# Changing an antibody's interface with a winged helix-turn-helix protein

The target is a bacterial winged helix-turn-helix domain-containing protein.

Target sequence: MFKERREYMTELNPFKDNDPAIIQRLVFNLLNKGGKYSSADISIKLHISDPRGHIAKLRQKGVPILDEWCVSELGNRYKRYFIL

Starting antibody Fv, with each chain numbered sequentially: VH: QVQLVQSGAEVKKPGASVKVSCKASGYTFTSYLINWVRQAPGQGLEWMGWIIPENGETNYAQKVQGRVTMTADTSTSTAYMDLRSLRSDDTAVYYCARGLYHDGLIIIGYMDVWGQGTTVTVSS VL: DIVMTQTPLSLSVTPGQPASISCKSSQSLLVNDLFNDLYWYLQKPGQPPQLLIYEASYRFSGVPDRFSGSGSGTDFTLKISRVEAEDVGIYYCMQGVNGLGTFGQGTKVEIK

This is the structural model for those sequences.
């Protein structure tokens, strides 16, 4: 819906360019509260581009991030990420 | 551009109070916390506390607990540090510096933007 | 309270030579067994402090790659591979575990 917010997100998201450890900590904080989040959900909630690289780094550190396939109302497949 | 601009120098007598202001611009004030850090002449940095402007939550260093009040005015994007019952060893440069706050996560040590400092001199 | 101890407190370096500063904490700074809540600052003469390293080992934006941080838990090191004149100032480590901050005493770096 609001995909045309990249200039706004750039001004409001000071972390995205140079703060990989901070971004990883934000992603961990979100997932560790519980719930299941798609890559798009994480991007919107944390105002970051593509969280998948950060999820990979957290997995390398030993965080038990799981994923599952889901189907949208439009029939498209996507992954949701979670910690048990 | 992101900046924190502090109020000017103060000269006080022992027993008085001082209130230092820190005006933020160039970023969303309620999306970060504000630390206060001081430095006595020739000495190291001393963390005093922080405030989260979004909800008014504060946390103070034990050494100043009971004498300090930190507040924020979100309508003016300004943080304040009020130090009471001043003593000569409160003579210092006082800095504000922003820290990270997001969805309950508090990371005070990521202080990427600092104010210019406010010199407070307490003398008989 | 977490005590932060820096060594040395003063360092005189020939230009172009390396420098190394130690920071040791009285308690572990590893949050959630994952994140070292340890930061390095440089305060140049007459200036506010500036962030150099966050979370023990990540360089803040614009910090030259001659600066590197390492360590975990209680034992941390800042290294400058080749000290330049602009690196003169006082270096501080800082921790923020549980939202309570503590700086080290500072290490003065100067050129001889």
């Amino acid at each position: 819906m609001f995909k045309e917010r990249r200039e706004y997100m750039t001004e409001l998201n000071p972390f995205k360019d140079n703060d990989p450890a901070i971004i990883q900590r934000l992603v961990f904080n979100l997932l560790n509260k519980g719930g299941k989040y798609s890559s798009a959900d994480i991007s919107i909630k944390l105002h970051i581009s593509d969280p998948r690289g950060h999820i990979a780094k957290l997995r390398q550190k030993g965080v038990p991030i799981l994923d599952e396939w889901c189907v949208s109302e439009l029939g498209n497949r996507y992954k949701r990420y979670f910690i048990l | 551009q992101v900046q924190l601009v502090q109020s000017g120098a103060e000269v006080k007598k022992p027993g008085a109070s001082v209130k230092v202001s820190c005006k933020a611009s160039g970023y969303t004030f309620t999306s970060y916390l504000i630390n206060w850090v001081r430095q006595a002449p020739g000495q190291g940095l001393e963390w005093m506390g922080w405030i989260i402007p979004e909800n008014g939550e504060t946390n103070y260093a034990q050494k100043v607990q009971g004498r300090v009040t930190m507040t924020a005015d979100t309508s003016t994007s300004t943080a304040y540090m009020d130090l009471r019952s001043l003593r000569s060893d409160d003579t210092a440069v006082y800095y504000c510096a922003r820290g990270l706050y997001h969805d309950g996560l508090i990371i005070i040590g990521y202080m990427d933007v600092w104010g210019q400092g406010t010199t407070v001199t307490v003398s008989s | 309270d977490i005590v932060m101890t820096q060594t040395p407190l003063s360092l005189s370096v020939t230009p172009g030579q390396p420098a190394s500063i130690s920071c040791k904490s009285s308690q572990s700074l590893l949050v959630n067994d994952l994140f070292n809540d340890l930061y390095w600052y440089l305060q140049k003469p007459g200036q506010p402090p500036q962030l150099l390293i966050y979370e023990a080992s990540y360089r803040f934006s614009g910090v030259p790659d001659r600066f590197s941080g390492s360590g975990s838990g209680t034992d941390f090191t800042l290294k400058i591979s080749r000290v330049e004149a602009e690196d003169v100032g006082i270096y501080y480590c800082m921790q923020g575990v549980n939202g309570l901050g503590t700086f080290g005493q500072g290490t003065k770096v100067e050129i001889k």

All structures and binding effects described here are computed rather than measured.

## Candidate 1: heavy L100I, heavy L105R and light L34I

Introducing these three changes is predicted to lower binding sharply. In the starting design, our first baseline, heavy L100 rests against target F15 and I22, heavy L105 against target R25, L26 and N29, and light L34 against target F28 and V63.

The candidate has no reliably modelled pose. An arginine beside target R25 could cause repulsion, though the isoleucines may also contribute.

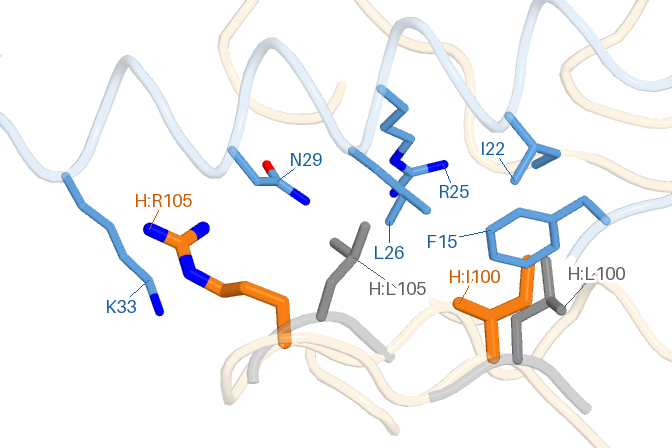
Heavy L105R and L100I near target F15, I22, R25 and L26, with old side chains gray, new ones orange and target residues blue. The close-ups each come from a single predicted structure, whose polar contacts are dashed; some don't hold up in repeat predictions, and the text doesn't count them.

## Candidate 2: light V31R and L34I

The complex bearing light V31R and L34I is likely about as tight as the baseline, so neither is kept. Light position 31 only grazes target R25 with either side chain. Light I34 preserves the leucine's contacts with target F28 and V63 and adds K61, while light Y54 loses its hydrogen bond to target D19. This tolerance of L34I points to the heavy changes as the trouble in candidate 1.

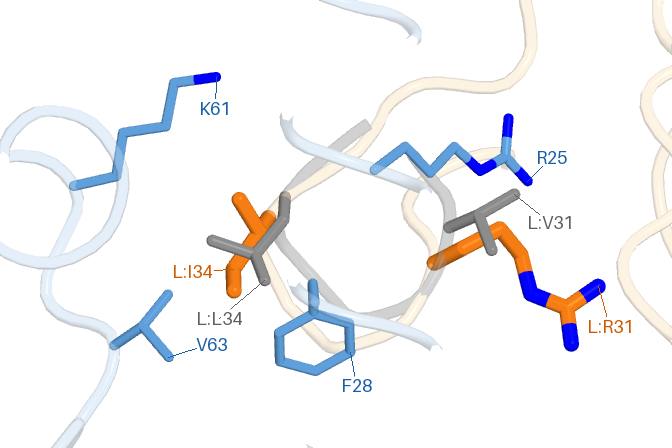
Light L34I and V31R with target R25, F28, K61 and V63.

## Candidate 3: heavy I107L and light D37G

Against the baseline, this variant is predicted to bind far more weakly. Both original residues engage target R25: heavy I107 through packing, light D37 through a salt bridge. No dependable pose emerges. Glycine removes a negative partner for the arginine, a plausible cost that cannot be separated from the leucine's effect.

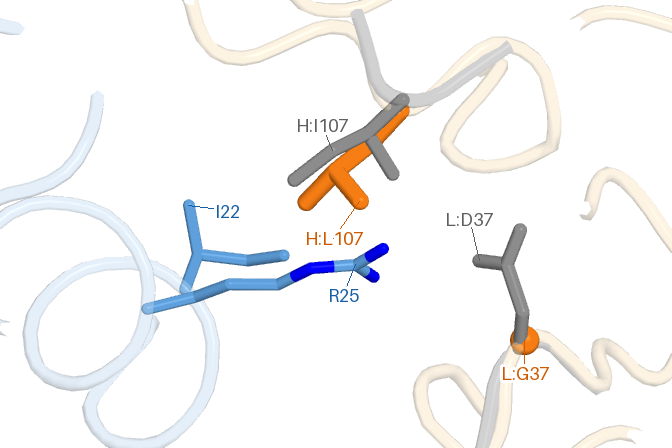
Heavy I107L and light D37G, overlaid on the baseline pose, with target I22 and R25.

## Candidate 4: heavy H102Y, heavy D103W and light F35Q

The sequence containing these changes is modelled to bind much more loosely. In the baseline, heavy H102 touches target L26, heavy D103 makes a salt bridge and a backbone hydrogen bond with target K33, and light F35 lies against target R25 and F28.

The candidate cannot be placed with confidence. Added bulk, lost charge and the missing light-chain ring could each be responsible.

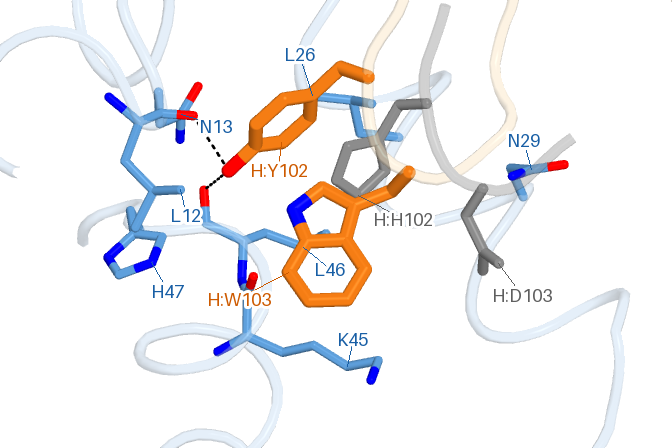
Heavy H102Y and D103W near target L26, N29, K45 and L46.

## Candidate 5: heavy E57K, H102V and L105T

In this variant, the binder's predicted hold on the target is stronger, making it the new baseline. Where heavy H102 touched only target L26, valine reaches F15, L26 and L46, a hydrophobic patch suited to its nonpolar side chain. Heavy T105 gives up the leucine's contact with target R25, keeps L26 and hydrogen-bonds to N29.

The pose shifts, and heavy D103 gains a salt bridge to target K45 and packing against K45 and L46. Heavy position 57 makes no steady contact before or after, so the other two changes seem the likelier contributors.

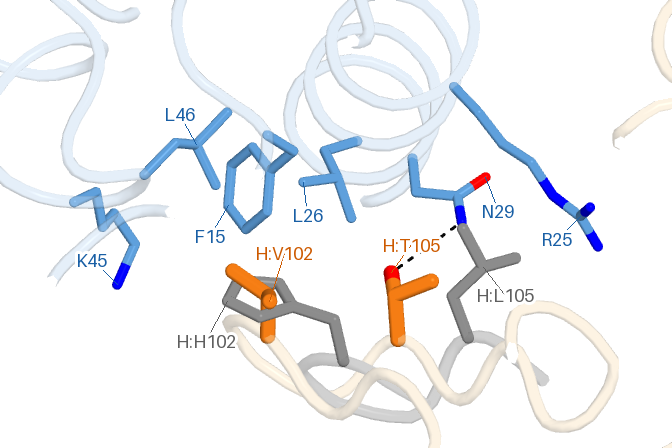
Heavy H102V and L105T near target F15, L26, N29 and L46.

## Candidate 6: heavy Y110F and light N32T

With heavy Y110F and light N32T, the binder is expected to bind about as tightly, and the baseline stays. Losing the hydroxyl of heavy Y110 removes a hydrogen bond to target D19, but the ring sits against D19 and I22. Light T32 touches target F28, as the asparagine did. The pose moves and trades several other contacts, so the hydrogen bond appears dispensable or compensated.

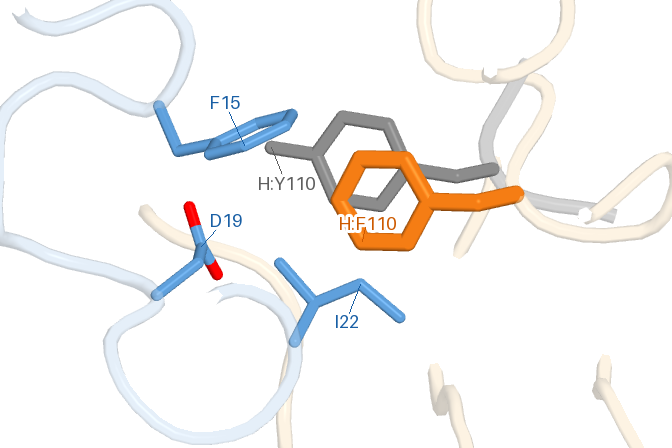
Heavy Y110F with target F15, D19 and I22.

## Candidate 7: light F35Y and Y39R

Introducing light F35Y and Y39R is predicted to reduce binding greatly. Light F35 normally covers target Q24, R25 and F28, while light Y39 just brushes R25. Without a trustworthy new pose, the cause is uncertain: the added hydroxyl may fit poorly, or the arginine may repel target R25.

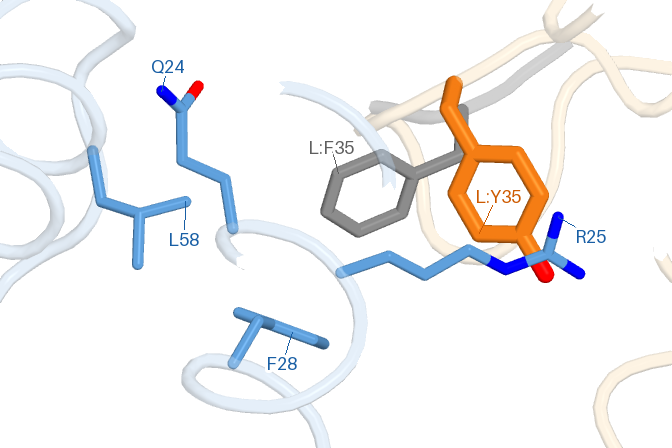
Light F35Y, overlaid on the baseline pose, with target Q24, R25, F28 and L58.

## Candidate 8: heavy Y32F and light L34D

The complex carrying this pair is likely far looser than the baseline. Heavy Y32 ordinarily meets target P14, and light L34 meets target F28 and V63. The new arrangement is unresolved. Phenylalanine preserves the ring, so suspicion falls more on the aspartate, whose charge would be costly to bury against hydrophobic residues.

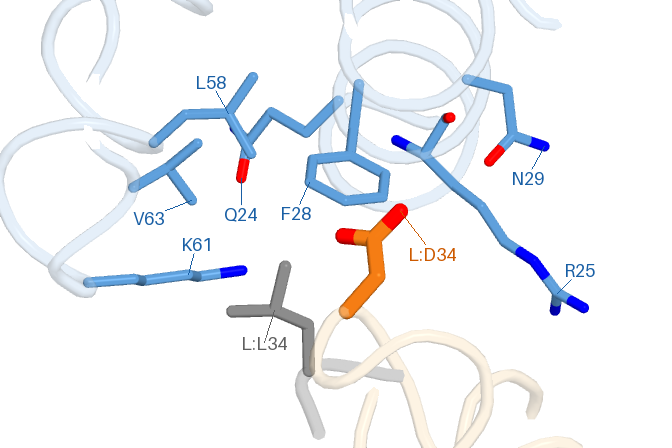
Light L34D, overlaid on the baseline pose, near target F28, K61 and V63.

## Candidate 9: heavy V102H, heavy T105L and light N32E

Compared with the baseline, this variant has weaker predicted binding and is dropped. Restoring heavy H102 loses that position's contact with target L46, and restoring heavy L105 removes the hydrogen bond to target N29. Heavy D103 also lets go of target K45 and L46. Light E32 still touches target F28.

Heavy K57 remains in place, which supports the idea that heavy V102 and T105 together drove the earlier gain.

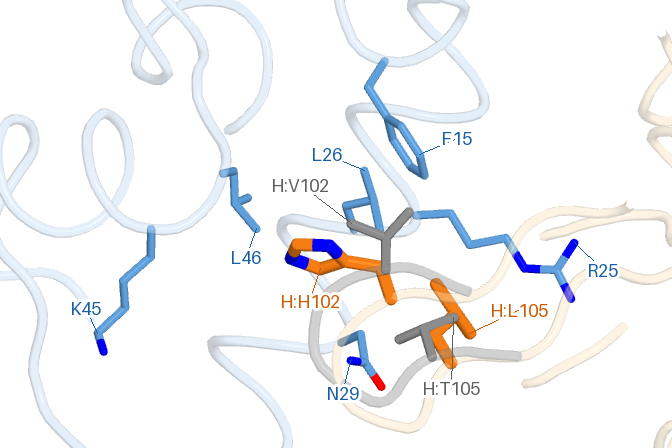
Heavy V102H and T105L near target L26, N29, K45 and L46.

## Candidate 10: heavy I107D and light Y58E

The sequence containing heavy I107D and light Y58E is computed to bind much more loosely. In the baseline, heavy I107 nestles against target I22 and R25, and light Y58 against target A21. No convincing pose is found. Both changes replace packing surface with charge, which may cost more than any attraction to target R25 repays.

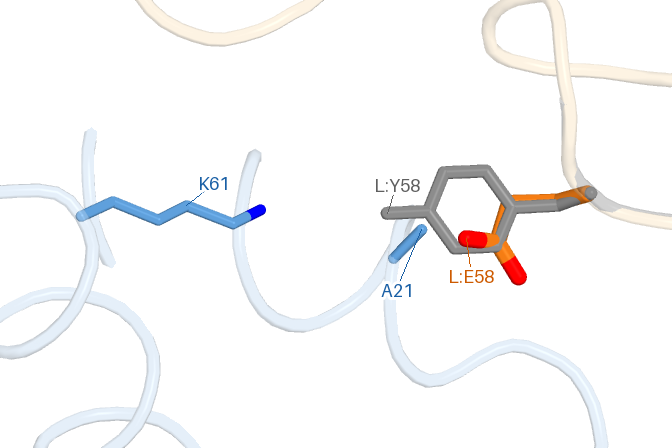
Light Y58E, overlaid on the baseline pose, with target A21 and K61.

## Candidate 11: heavy Y32Q and light Y54M

In this variant, the binder's modelled hold is stronger, and both changes enter the baseline. Heavy Q32 keeps the contact with target P14. Light M54 still touches target D19 but loses the tyrosine's hydrogen bond to it, and both this position and heavy L100 lose contact with target I22.

Those local contacts do not explain the gain. It may come from target E11, which now forms a salt bridge with heavy R98, a backbone hydrogen bond with heavy G26 and a contact with heavy V2.

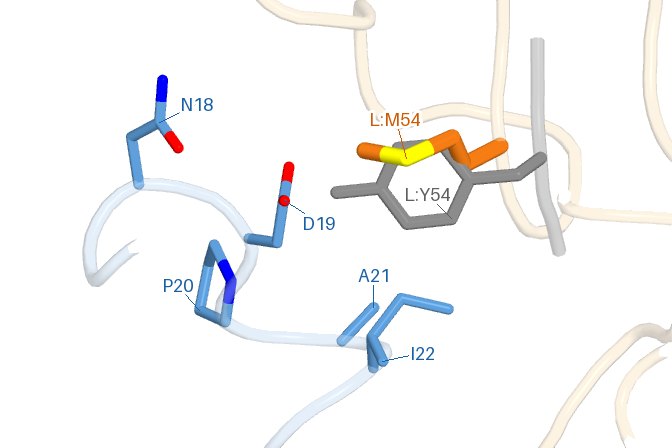
Light Y54M near target N18, D19 and I22.

## Candidate 12: light N32E and M54Y

With light N32E and M54Y, the binder is expected to bind more tightly, and both are carried forward. The restored tyrosine recovers its hydrogen bond to target D19 and its packing against I22. Heavy L100 also regains target I22. Target E11 loses its bond to heavy G26 but keeps the salt bridge.

Light E32 touches target F28 as before, leaving its contribution unclear. The result suggests that candidate 11 benefited from heavy Y32Q more than from the methionine.

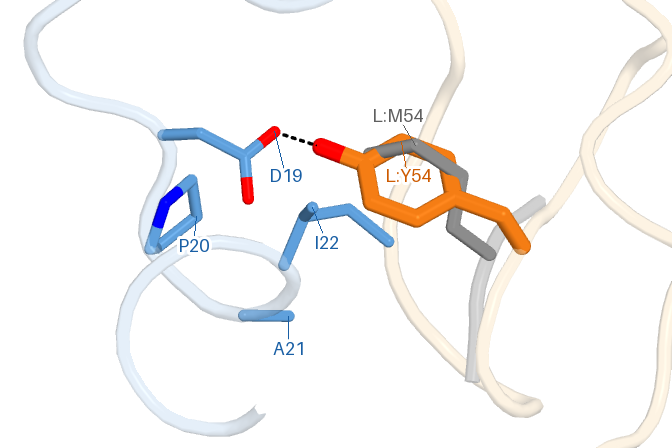
Light M54Y with target D19, P20, A21 and I22.

## Candidate 13: light E32Y and F35I

Introducing light E32Y and F35I is predicted to cut binding steeply. Light Y32 retains the contact with target F28 and adds a hydrogen bond to N29. Light I35, however, reaches only target R25, where phenylalanine also covered Q24 and F28, and light Y58 loses target P20. Removing the broad ring plausibly outweighs the new bond.

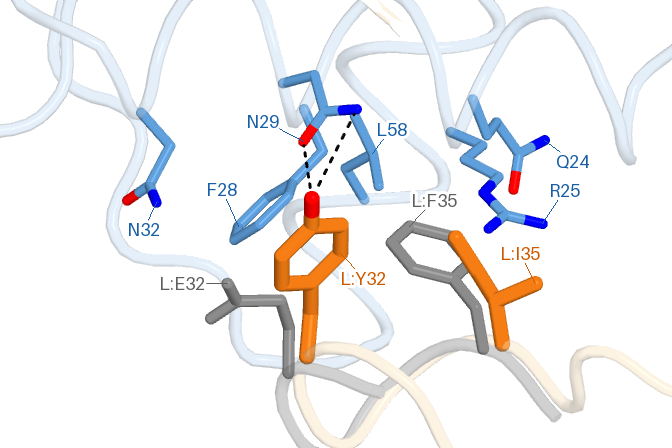
Light F35I and E32Y near target Q24, R25, F28 and N29.

## Candidate 14: heavy L100F and light Y54K

The complex with these two changes is likely much looser than the baseline. Heavy F100 keeps target F15 and I22 but trades P14 for L26. Heavy R98 and Y110 lose target P14 too, suggesting that the larger ring disturbs nearby packing. Light K54 gains a salt bridge to target D19 but forfeits the tyrosine's hydrogen bond and its contact with I22. Either change could account for the drop.

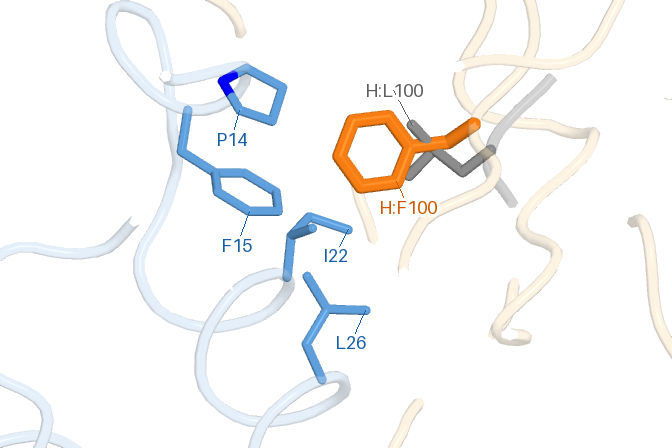
Heavy L100F with target P14, F15, I22 and L26.

## Candidate 15: heavy L100F and light F35Y

Set against the baseline, this variant is predicted to bind far more weakly. The pose shifts, and heavy F100 again exchanges target P14 for L26. Light Y35 keeps target R25 and hydrogen-bonds to N29 but loses Q24 and F28. Each change has now appeared in two large predicted losses, although neither is tested alone.

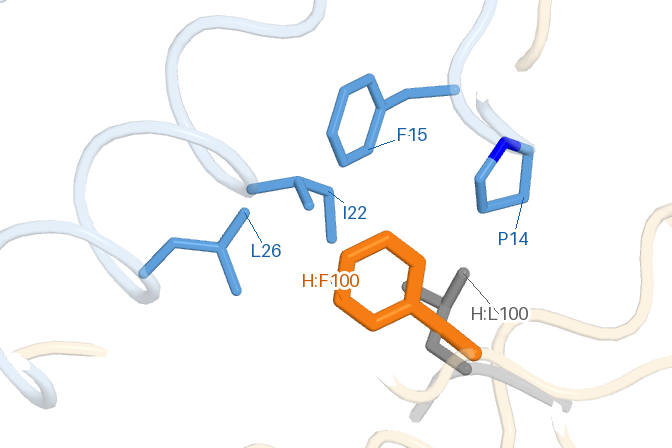
Heavy L100F beside target P14, F15, I22 and L26.

## The resulting design

Candidate 12 is the best overall, with predicted binding far stronger than the start and a confidently modelled interface. It carries heavy Y32Q, E57K, H102V and L105T, plus light N32E.

Final sequence: VH: QVQLVQSGAEVKKPGASVKVSCKASGYTFTSQLINWVRQAPGQGLEWMGWIIPENGKTNYAQKVQGRVTMTADTSTSTAYMDLRSLRSDDTAVYYCARGLYVDGTIIIGYMDVWGQGTTVTVSS VL: DIVMTQTPLSLSVTPGQPASISCKSSQSLLVEDLFNDLYWYLQKPGQPPQLLIYEASYRFSGVPDRFSGSGSGTDFTLKISRVEAEDVGIYYCMQGVNGLGTFGQGTKVEIK

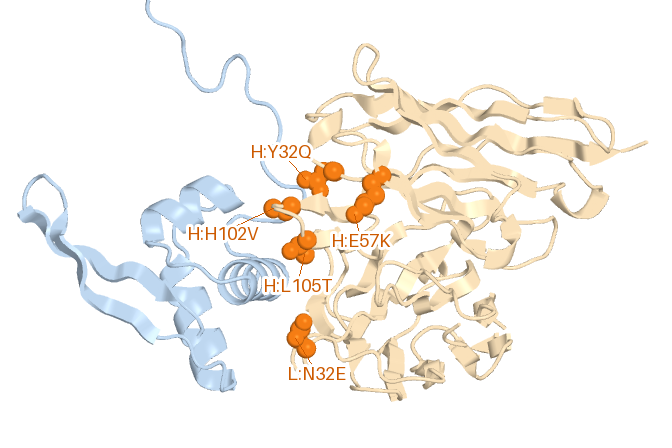
The whole final complex, with the target pale blue, the binder pale orange and side chains that differ from the start as orange spheres.

## What this target wants from a binder

On the heavy chain, the predictions favor modest aliphatic side chains: L100 against target P14, F15 and I22, and V102 against target L26. Polar partners surround them, with heavy T105 bonding to target N29, heavy D103 pairing with target K33 and K45, and heavy R98 with target E11. Glutamine appears useful at heavy 32, while heavy 110 seems to accept tyrosine or phenylalanine.

On the light chain, they favor phenylalanine at 35 across target Q24, R25 and F28, leucine or isoleucine at 34, and probably tyrosine at 54 beside target D19 and I22. Acidic light D37 and E55 hold target R25, helped by packing from heavy I107.

The predictions argue against extra bulk at heavy 100, replacing light F35, removing the acids at heavy 103 or light 37, and placing charge at packing positions such as heavy 105, heavy 107, light 34 and light 58. Because every candidate combines changes, these preferences remain inferences. Even so, a new hydrogen bond or salt bridge repeatedly fails to rescue a design that loses established packing.